# Mutations in a minibinder against a thioredoxin domain-containing protein

Target, thioredoxin domain-containing protein (possibly a single domain of it): MKYLVTTLLFLLSTASTTIPNLEERPNLCNDDICVIQFNAGFNAANEVKWLNNLTDCSTATVDIMEDPSLPQDYKIVVVPTILILEDGAEVARFQANIMMSMEATQQEVQESIDEIIMSKF

Starting binder: MSEEEIREKLKAILRQLVDVLERLKRDGRPGAVKVMLTFIEVVKSELPPDDPEVQALERRVEAIRNS

Predicted complex (target, then binder):
Amino acid sequence: MKYLVTTLLFLLSTASTTIPNLEERPNLCNDDICVIQFNAGFNAANEVKWLNNLTDCSTATVDIMEDPSLPQDYKIVVVPTILILEDGAEVARFQANIMMSMEATQQEVQESIDEIIMSKF
Amino acid sequence: MSEEEIREKLKAILRQLVDVLERLKRDGRPGAVKVMLTFIEVVKSELPPDDPEVQALERRVEAIRNS
């Protein structure tokens, strides 16, 4: 009995010191609708540059090599990939072609955002 | 672009991804290695499995997977 309580307290203490706090990403997504580009340094030439032109959403770009837990959680299998999240849940996805270049346009992604907003009314 | 040109570009991409995989392994980045293995399988699935260069690259991948 004594050893189980001591072990539990020790494990809680050590778990808090070495792992980046993923729950402390408050600026990743400030609106109900978040648009996240997943890309990587090896594919920088194909980075989508118009992400910040999107309206009615928050935007972010994630380097999958710097934070590998996120691509695993969202099952990212090609870069760049653009996800639209509504309240943290994936509602749309745009994937690059096999040459790792995004074919979806700013207009197509914006139309998806607008459709999500309009569907709430 | 011809089918052969597409294949050569995809092999160049696969070679680049395997180079990155080996660097991530040397740098002790197991989470990034796992993600890179997934990407490599996607690109490899678009190439002929009997291509000698694809087979050579797969042997390099398996060495990382088993290490």
């Amino acid at each position: 009995m004594k050893y189980l309580v001591t072990t539990l307290l020790f494990l809680l203490s050590t778990a808090s010191t070495t792992i980046p706090n993923l729950e402390e990403r408050p600026n990743l997504c400030n609106d109900d609708i978040c648009v996240i580009q997943f890309n990587a340094g090896f594919n920088a030439a194909n980075e989508v540059k118009w992400l910040n032109n999107l309206t009615d959403c928050s935007t972010a770009t994630v380097d999958i090599m710097e934070d590998p837990s996120l691509p695993q959680d969202y099952k990212i299998v090609v870069v760049p990939t653009i996800l639209i999240l509504e309240d943290g849940a994936e509602v749309a996805r745009f994937q690059a072609n096999i040459m790792m270049s995004m074919e979806a346009t700013q207009q197509e992604v914006q139309e998806s955002i607008d459709e999500i907003i309009m569907s709430k009314f | 672009m011809s089918e052969e040109e597409i294949r050569e570009k995809l092999k160049a991409i696969l070679r680049q991804l395997v180079d990155v995989l080996e660097r991530l392994k040397r740098d002790g980045r197991p989470g990034a290695v796992k993600v890179m293995l997934t990407f490599i399988e996607v690109v490899k699935s678009e190439l002929p499995p009997d291509d000698p260069e694809v087979q050579a690259l797969e042997r390099r991948v398996e060495a990382i997977r088993n290490s």

All structures and effects on binding described here are computed predictions, and none is a measurement.

Trial 1. The mutation I6V shortens a residue in the binder's first helix that packs against target M99. It is expected to leave affinity intact, and the starting design remains the reference. V6 only grazes M99, and binder A32 loses its contact with target M65. Close packing at position 6 therefore appears dispensable.

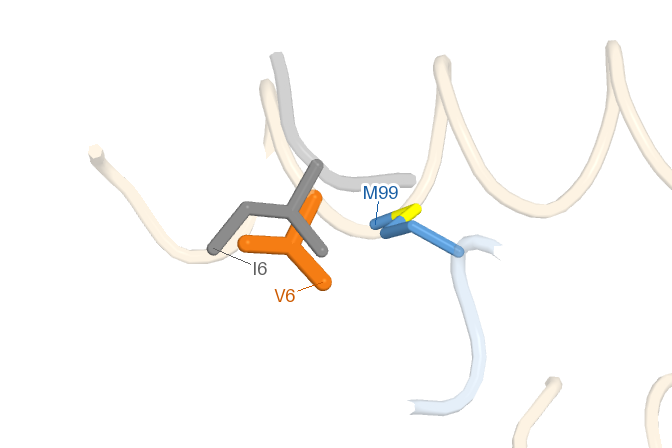
I6V beside target M99, with the old side chain in gray, the new one in orange and target residues in blue. Dashes in these pictures mark polar contacts in a single prediction; only those that persist from model to model count as bonds in the text.

Trial 2. K34S replaces a lysine in the second helix that both hydrogen-bonds to target Q72 and lies against it. The predicted affinity stays where it was, and K34 is retained. The short serine hardly reaches Q72. The lost hydrogen bond probably contributes little, as is common when water can satisfy both polar partners.

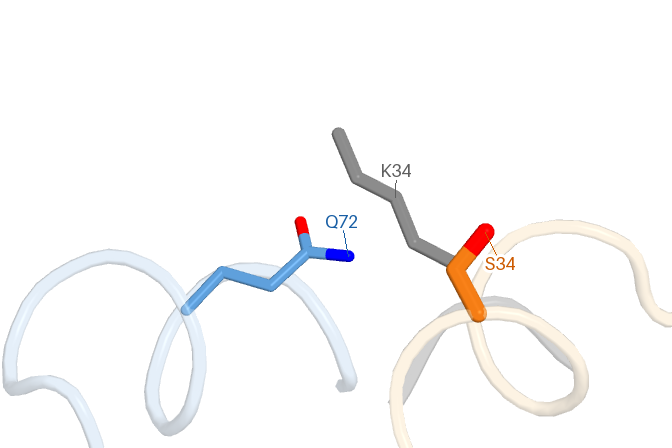
K34S beside target Q72.

Trial 3. T38V alters a second-helix threonine that rests against target V77. The predicted verdict for binding is improvement, and the T38V design becomes the reference. V38 meets the same target residue. Valine has nearly the shape of threonine but carries a methyl in place of the hydroxyl, so the gain likely comes from a better chemical match to the nonpolar V77.

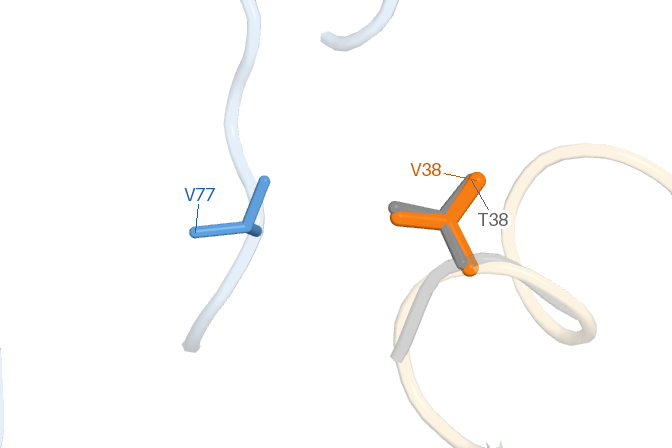
T38V beside target V77.

Trial 4. E46S trims a second-helix glutamate that packs against target I98. This form of the binder is predicted to grip the target about as tightly as the reference, and E46 stays. S46 makes only glancing contact with I98, and binder I13 loses a contact with target M100. A charged side chain is an indifferent partner for isoleucine, which may be why shortening it costs so little.

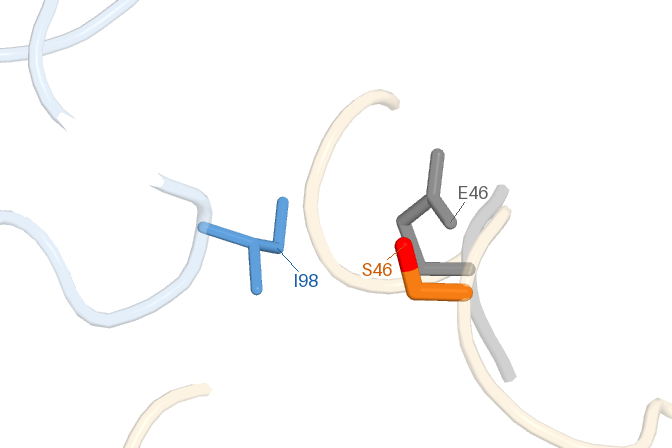
E46S beside target I98.

Trial 5. V20A removes two methyl groups from a first-helix residue in contact with target F42. Against the reference, the computed outcome is strongly negative for binding, and the mutation is discarded. A20 has no stable contact with the target, and binder I13 separates from target M100. Valine presumably supplies nonpolar bulk that helps seat the helix against the F42 ring, and alanine is too small to do so.

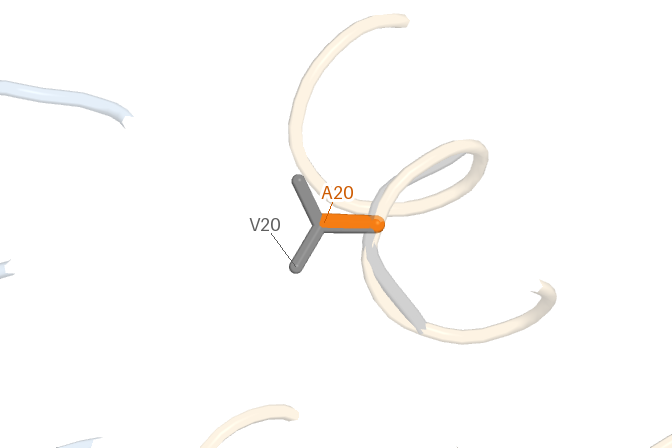
V20A, with the old binder superimposed on the new pose and no target residue near enough to be drawn.

Trial 6. L10K places a charge in the first helix, where leucine packs against target I98 and M99. In the model it neither helps nor hurts binding, and L10 is kept. K10 contacts I98 but not M99. Binder I6 also loses M99, while binder V43 gains a contact with I98. The hydrocarbon stem of lysine may partly stand in for leucine, with the new V43 contact offsetting some of the loss.

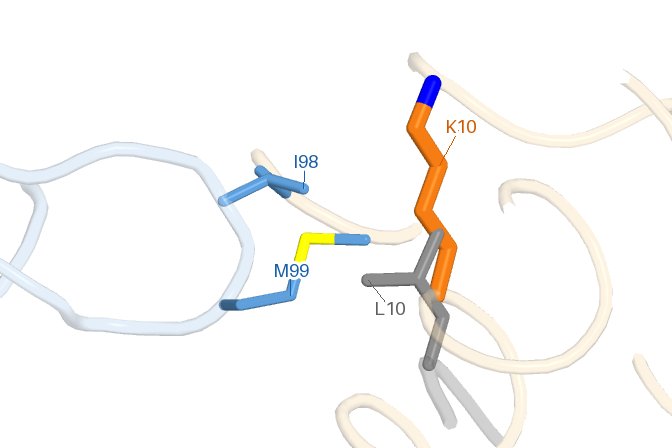
L10K beside target I98 and M99.

Trial 7. L10I exchanges the same leucine, with its contacts to target I98 and M99, for its isomer. Affinity is expected to be essentially unaffected, and the reference is unchanged. I10 packs against both target residues. Taken with L10K, this suggests that position 10 accepts side chains of varied shape if they present some aliphatic surface to I98.

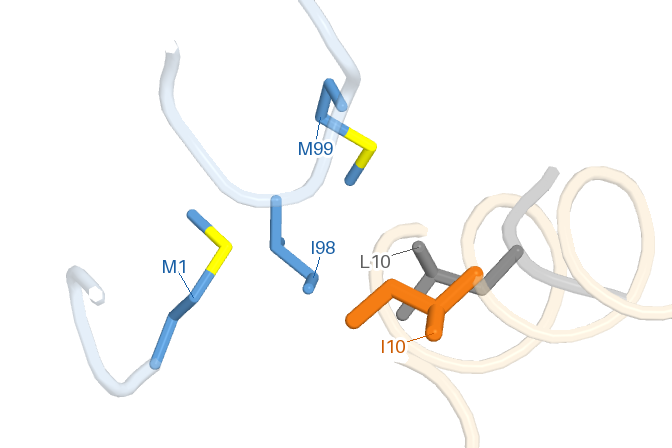
L10I with target M1, I98 and M99.

Trial 8. I6R puts a long, charged side chain in place of the first-helix isoleucine that lies against target M99. The predicted affinity rises, and the reference becomes T38V+I6R. R6 only brushes target I98 and M99, and binder I13 loses its contact with target M100, so the contacts do not explain the gain. Arginine may suit a partly exposed helical site better than either isoleucine or valine, but this is conjecture.

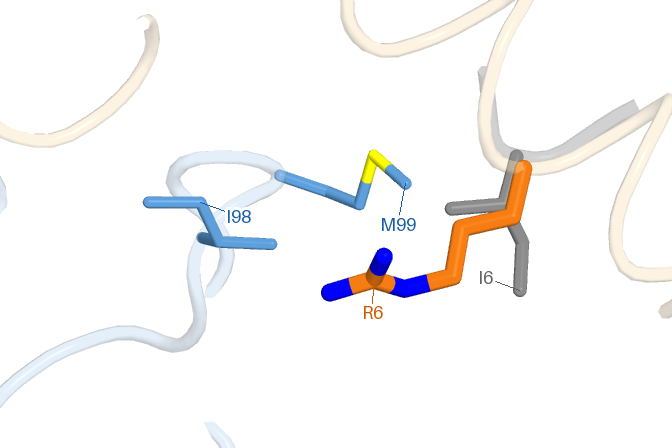
I6R beside target I98 and M99.

Trial 9. V42T introduces a hydroxyl at a second-helix position that lightly touches target V77 and I98. The modelled effect on binding is impairment, and V42 is retained. This is despite a new hydrogen bond from T42 to the backbone of V77 and a new salt bridge between binder R29 and target E66. The cost of stripping water from a hydroxyl in nonpolar surroundings may outweigh both. That reading agrees with T38V, the reverse exchange one helical turn away.

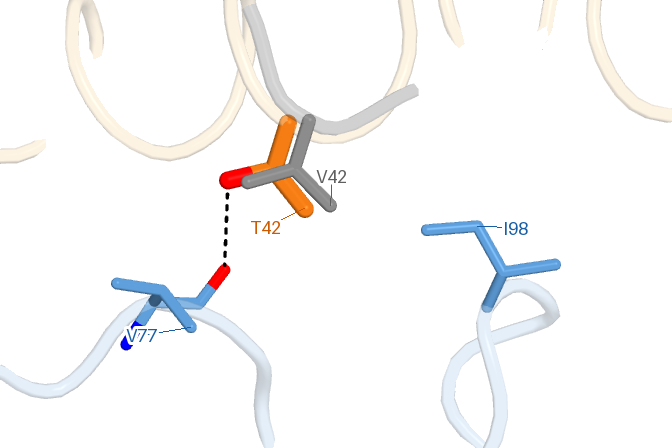
V42T beside target V77 and I98.

Trial 10. Q16Y replaces a first-helix glutamine that hydrogen-bonds to the backbone of target F42. The Q16Y binder is predicted to hold the target less tightly, and the mutation is not carried forward. Y16 also forms a hydrogen bond to that backbone and adds packing against F42, so the contacts alone do not account for the decline. Possibly the rigid ring can make the bond only in a less favorable geometry than the flexible glutamine.

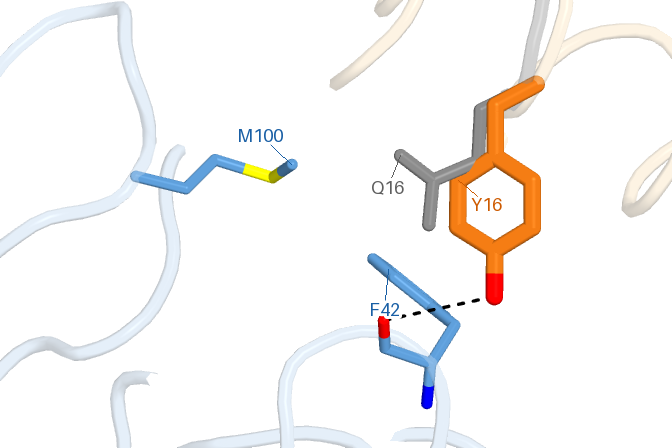
Q16Y beside target F42 and M100.

Trial 11. L17F enlarges a first-helix residue that packs against target F42. The computed outcome is positive for binding, and the reference becomes T38V+I6R+L17F. F17 reaches both F42 and M100 of the target. Binder I13 regains M100 and binder V42 settles against target V77, although binder F39 gives up a contact with target F42. The aromatic ring probably fills the nonpolar space between F42 and M100 more completely than leucine does.

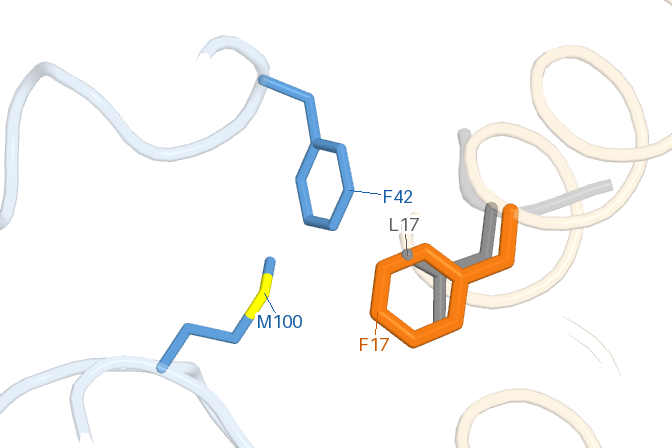
L17F beside target F42 and M100.

Trial 12. F39L reduces a second-helix residue that spans target I64, I76, V77, V78 and V79. The mutation is predicted neither to strengthen nor to weaken binding, and F39 stays. L39 keeps only I64 and V77 as packing partners. A fairly large aliphatic side chain that covers these residues thus appears sufficient, despite the wider reach of the ring.

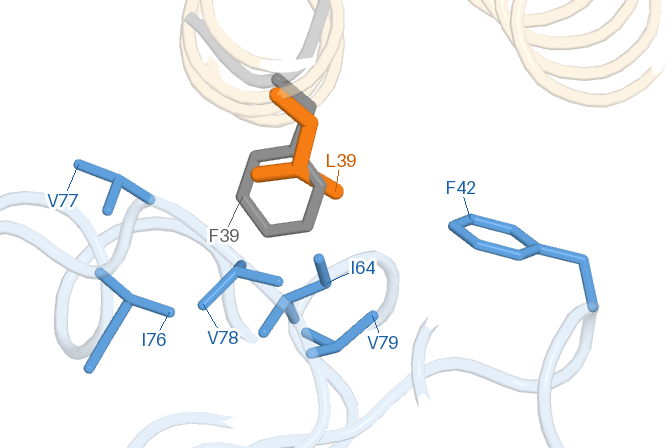
F39L with target F42, I64, I76, V77, V78 and V79.

Trial 13. F39V puts a still smaller residue in place of the phenylalanine that contacts target I64 and the stretch from I76 to V79. It is expected to lower affinity and is discarded. V39 scarcely reaches I64 and V77, and binder I13 loses target M100. Since leucine is tolerated, the likely cause is that valine is too short to fill the site, and not that an aromatic ring is required.

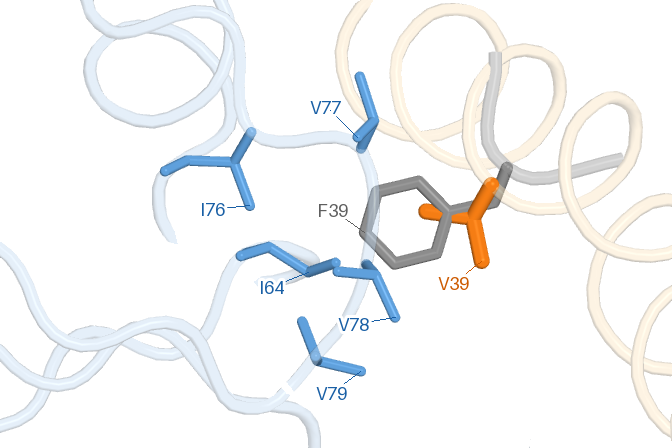
F39V with target I64, I76, V77, V78 and V79.

Trial 14. K34L substitutes a nonpolar side chain for the second-helix lysine, which in the current reference lies against target Q72 without the earlier hydrogen bond. Predicted affinity holds steady, and K34 is again retained. L34 makes little contact with Q72, while binder F39 recovers its contact with target F42. With lysine, serine and leucine faring alike, position 34 seems peripheral to the interface.

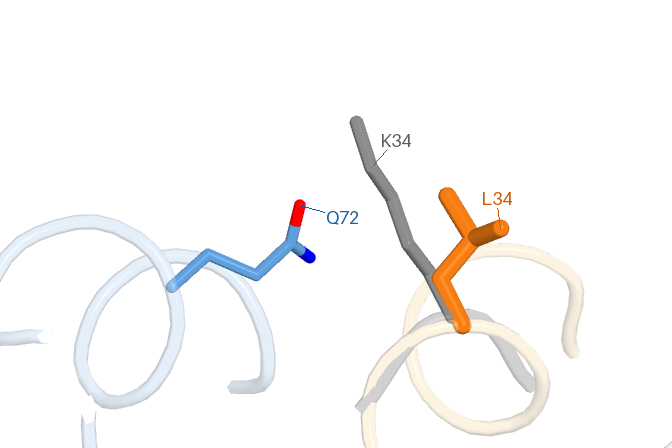
K34L beside target Q72.

Trial 15. F39M offers a flexible side chain in place of the ring that packs against target I64 and I76 through V79. The predicted verdict for binding is no appreciable change, and the reference stands. M39 contacts target F42, I64, V77 and V79. Like phenylalanine and leucine, and unlike valine, it packs firmly against I64 and V77, which supports the inference that hydrophobic reach is what matters here.

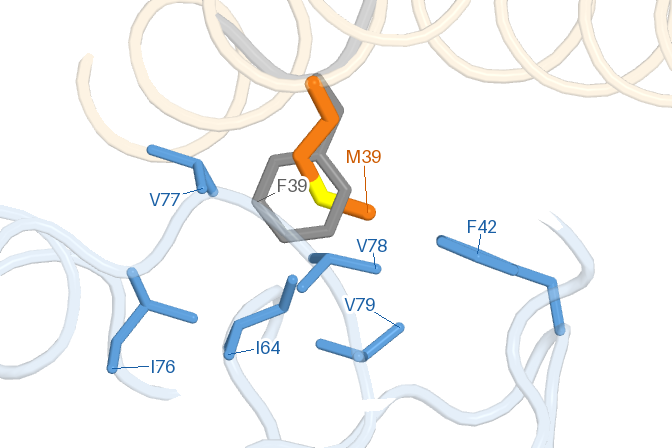
F39M with target F42, I64, I76, V77, V78 and V79.

Trial 16. G31W adds a large side chain early in the second helix, where glycine sits in light contact with target P68 and Q72. This form is predicted to grip the target far less tightly, and it is discarded. W31 packs against P68, but binder L24, A32 and M36 all lose contact with target M65. The indole ring probably acts as a wedge, pushing this end of the binder away from the methionine.

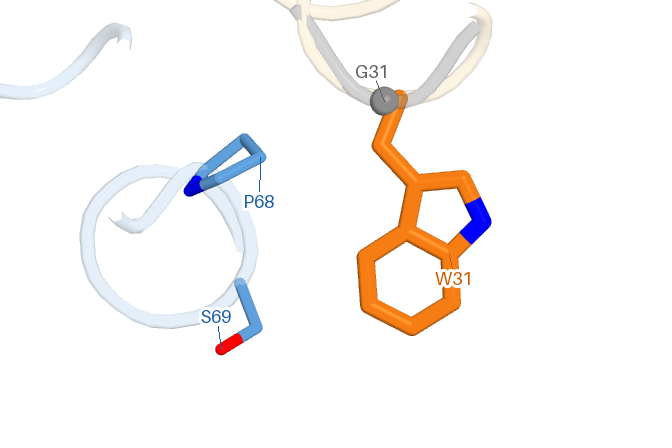
G31W with target P68 and S69, the old binder superimposed on the new pose.

The best design overall is T38V+I6R+L17F. It is predicted to bind far better than the starting design, and its interface is modelled with confidence.

Final binder: MSEEERREKLKAILRQFVDVLERLKRDGRPGAVKVMLVFIEVVKSELPPDDPEVQALERRVEAIRNS

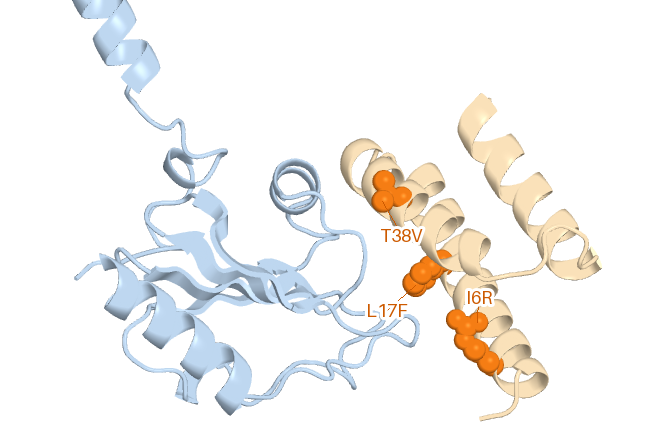
The whole final complex, with the target in pale blue, the binder in pale orange and the side chains that differ from the start as orange spheres.

The predictions favor a binder that covers the target's hydrophobic loop residues with nonpolar side chains of suitable size. On the first helix, they favor phenylalanine over leucine at position 17, facing target F42 and M100, and glutamine over tyrosine at 16, bonding to the F42 backbone. They also strongly favor valine over alanine at 20, although V20 is not among the steady contacts of the final model. Binder K9, L10 and I13 cover target M99. On the second helix, valine is preferred to threonine at both 38 and 42, against target V77. Position 39 calls for a sizeable hydrophobic residue that reaches target I64 and V77, with phenylalanine, leucine and methionine all serving.

Target M65 is enclosed by binder L24, A32, V35 and M36, with R29 bonding to its backbone. These positions are not mutated here, so their importance is inferred from the structure and from G31W. Positions 10, 34 and 46 tolerate the substitutions tried, and arginine is favored at 6 for reasons the contacts leave open. The predictions argue against hydroxyl groups beside target V77, undersized side chains at binder positions 20 and 39, and bulk at position 31, where the binder passes close to target P68.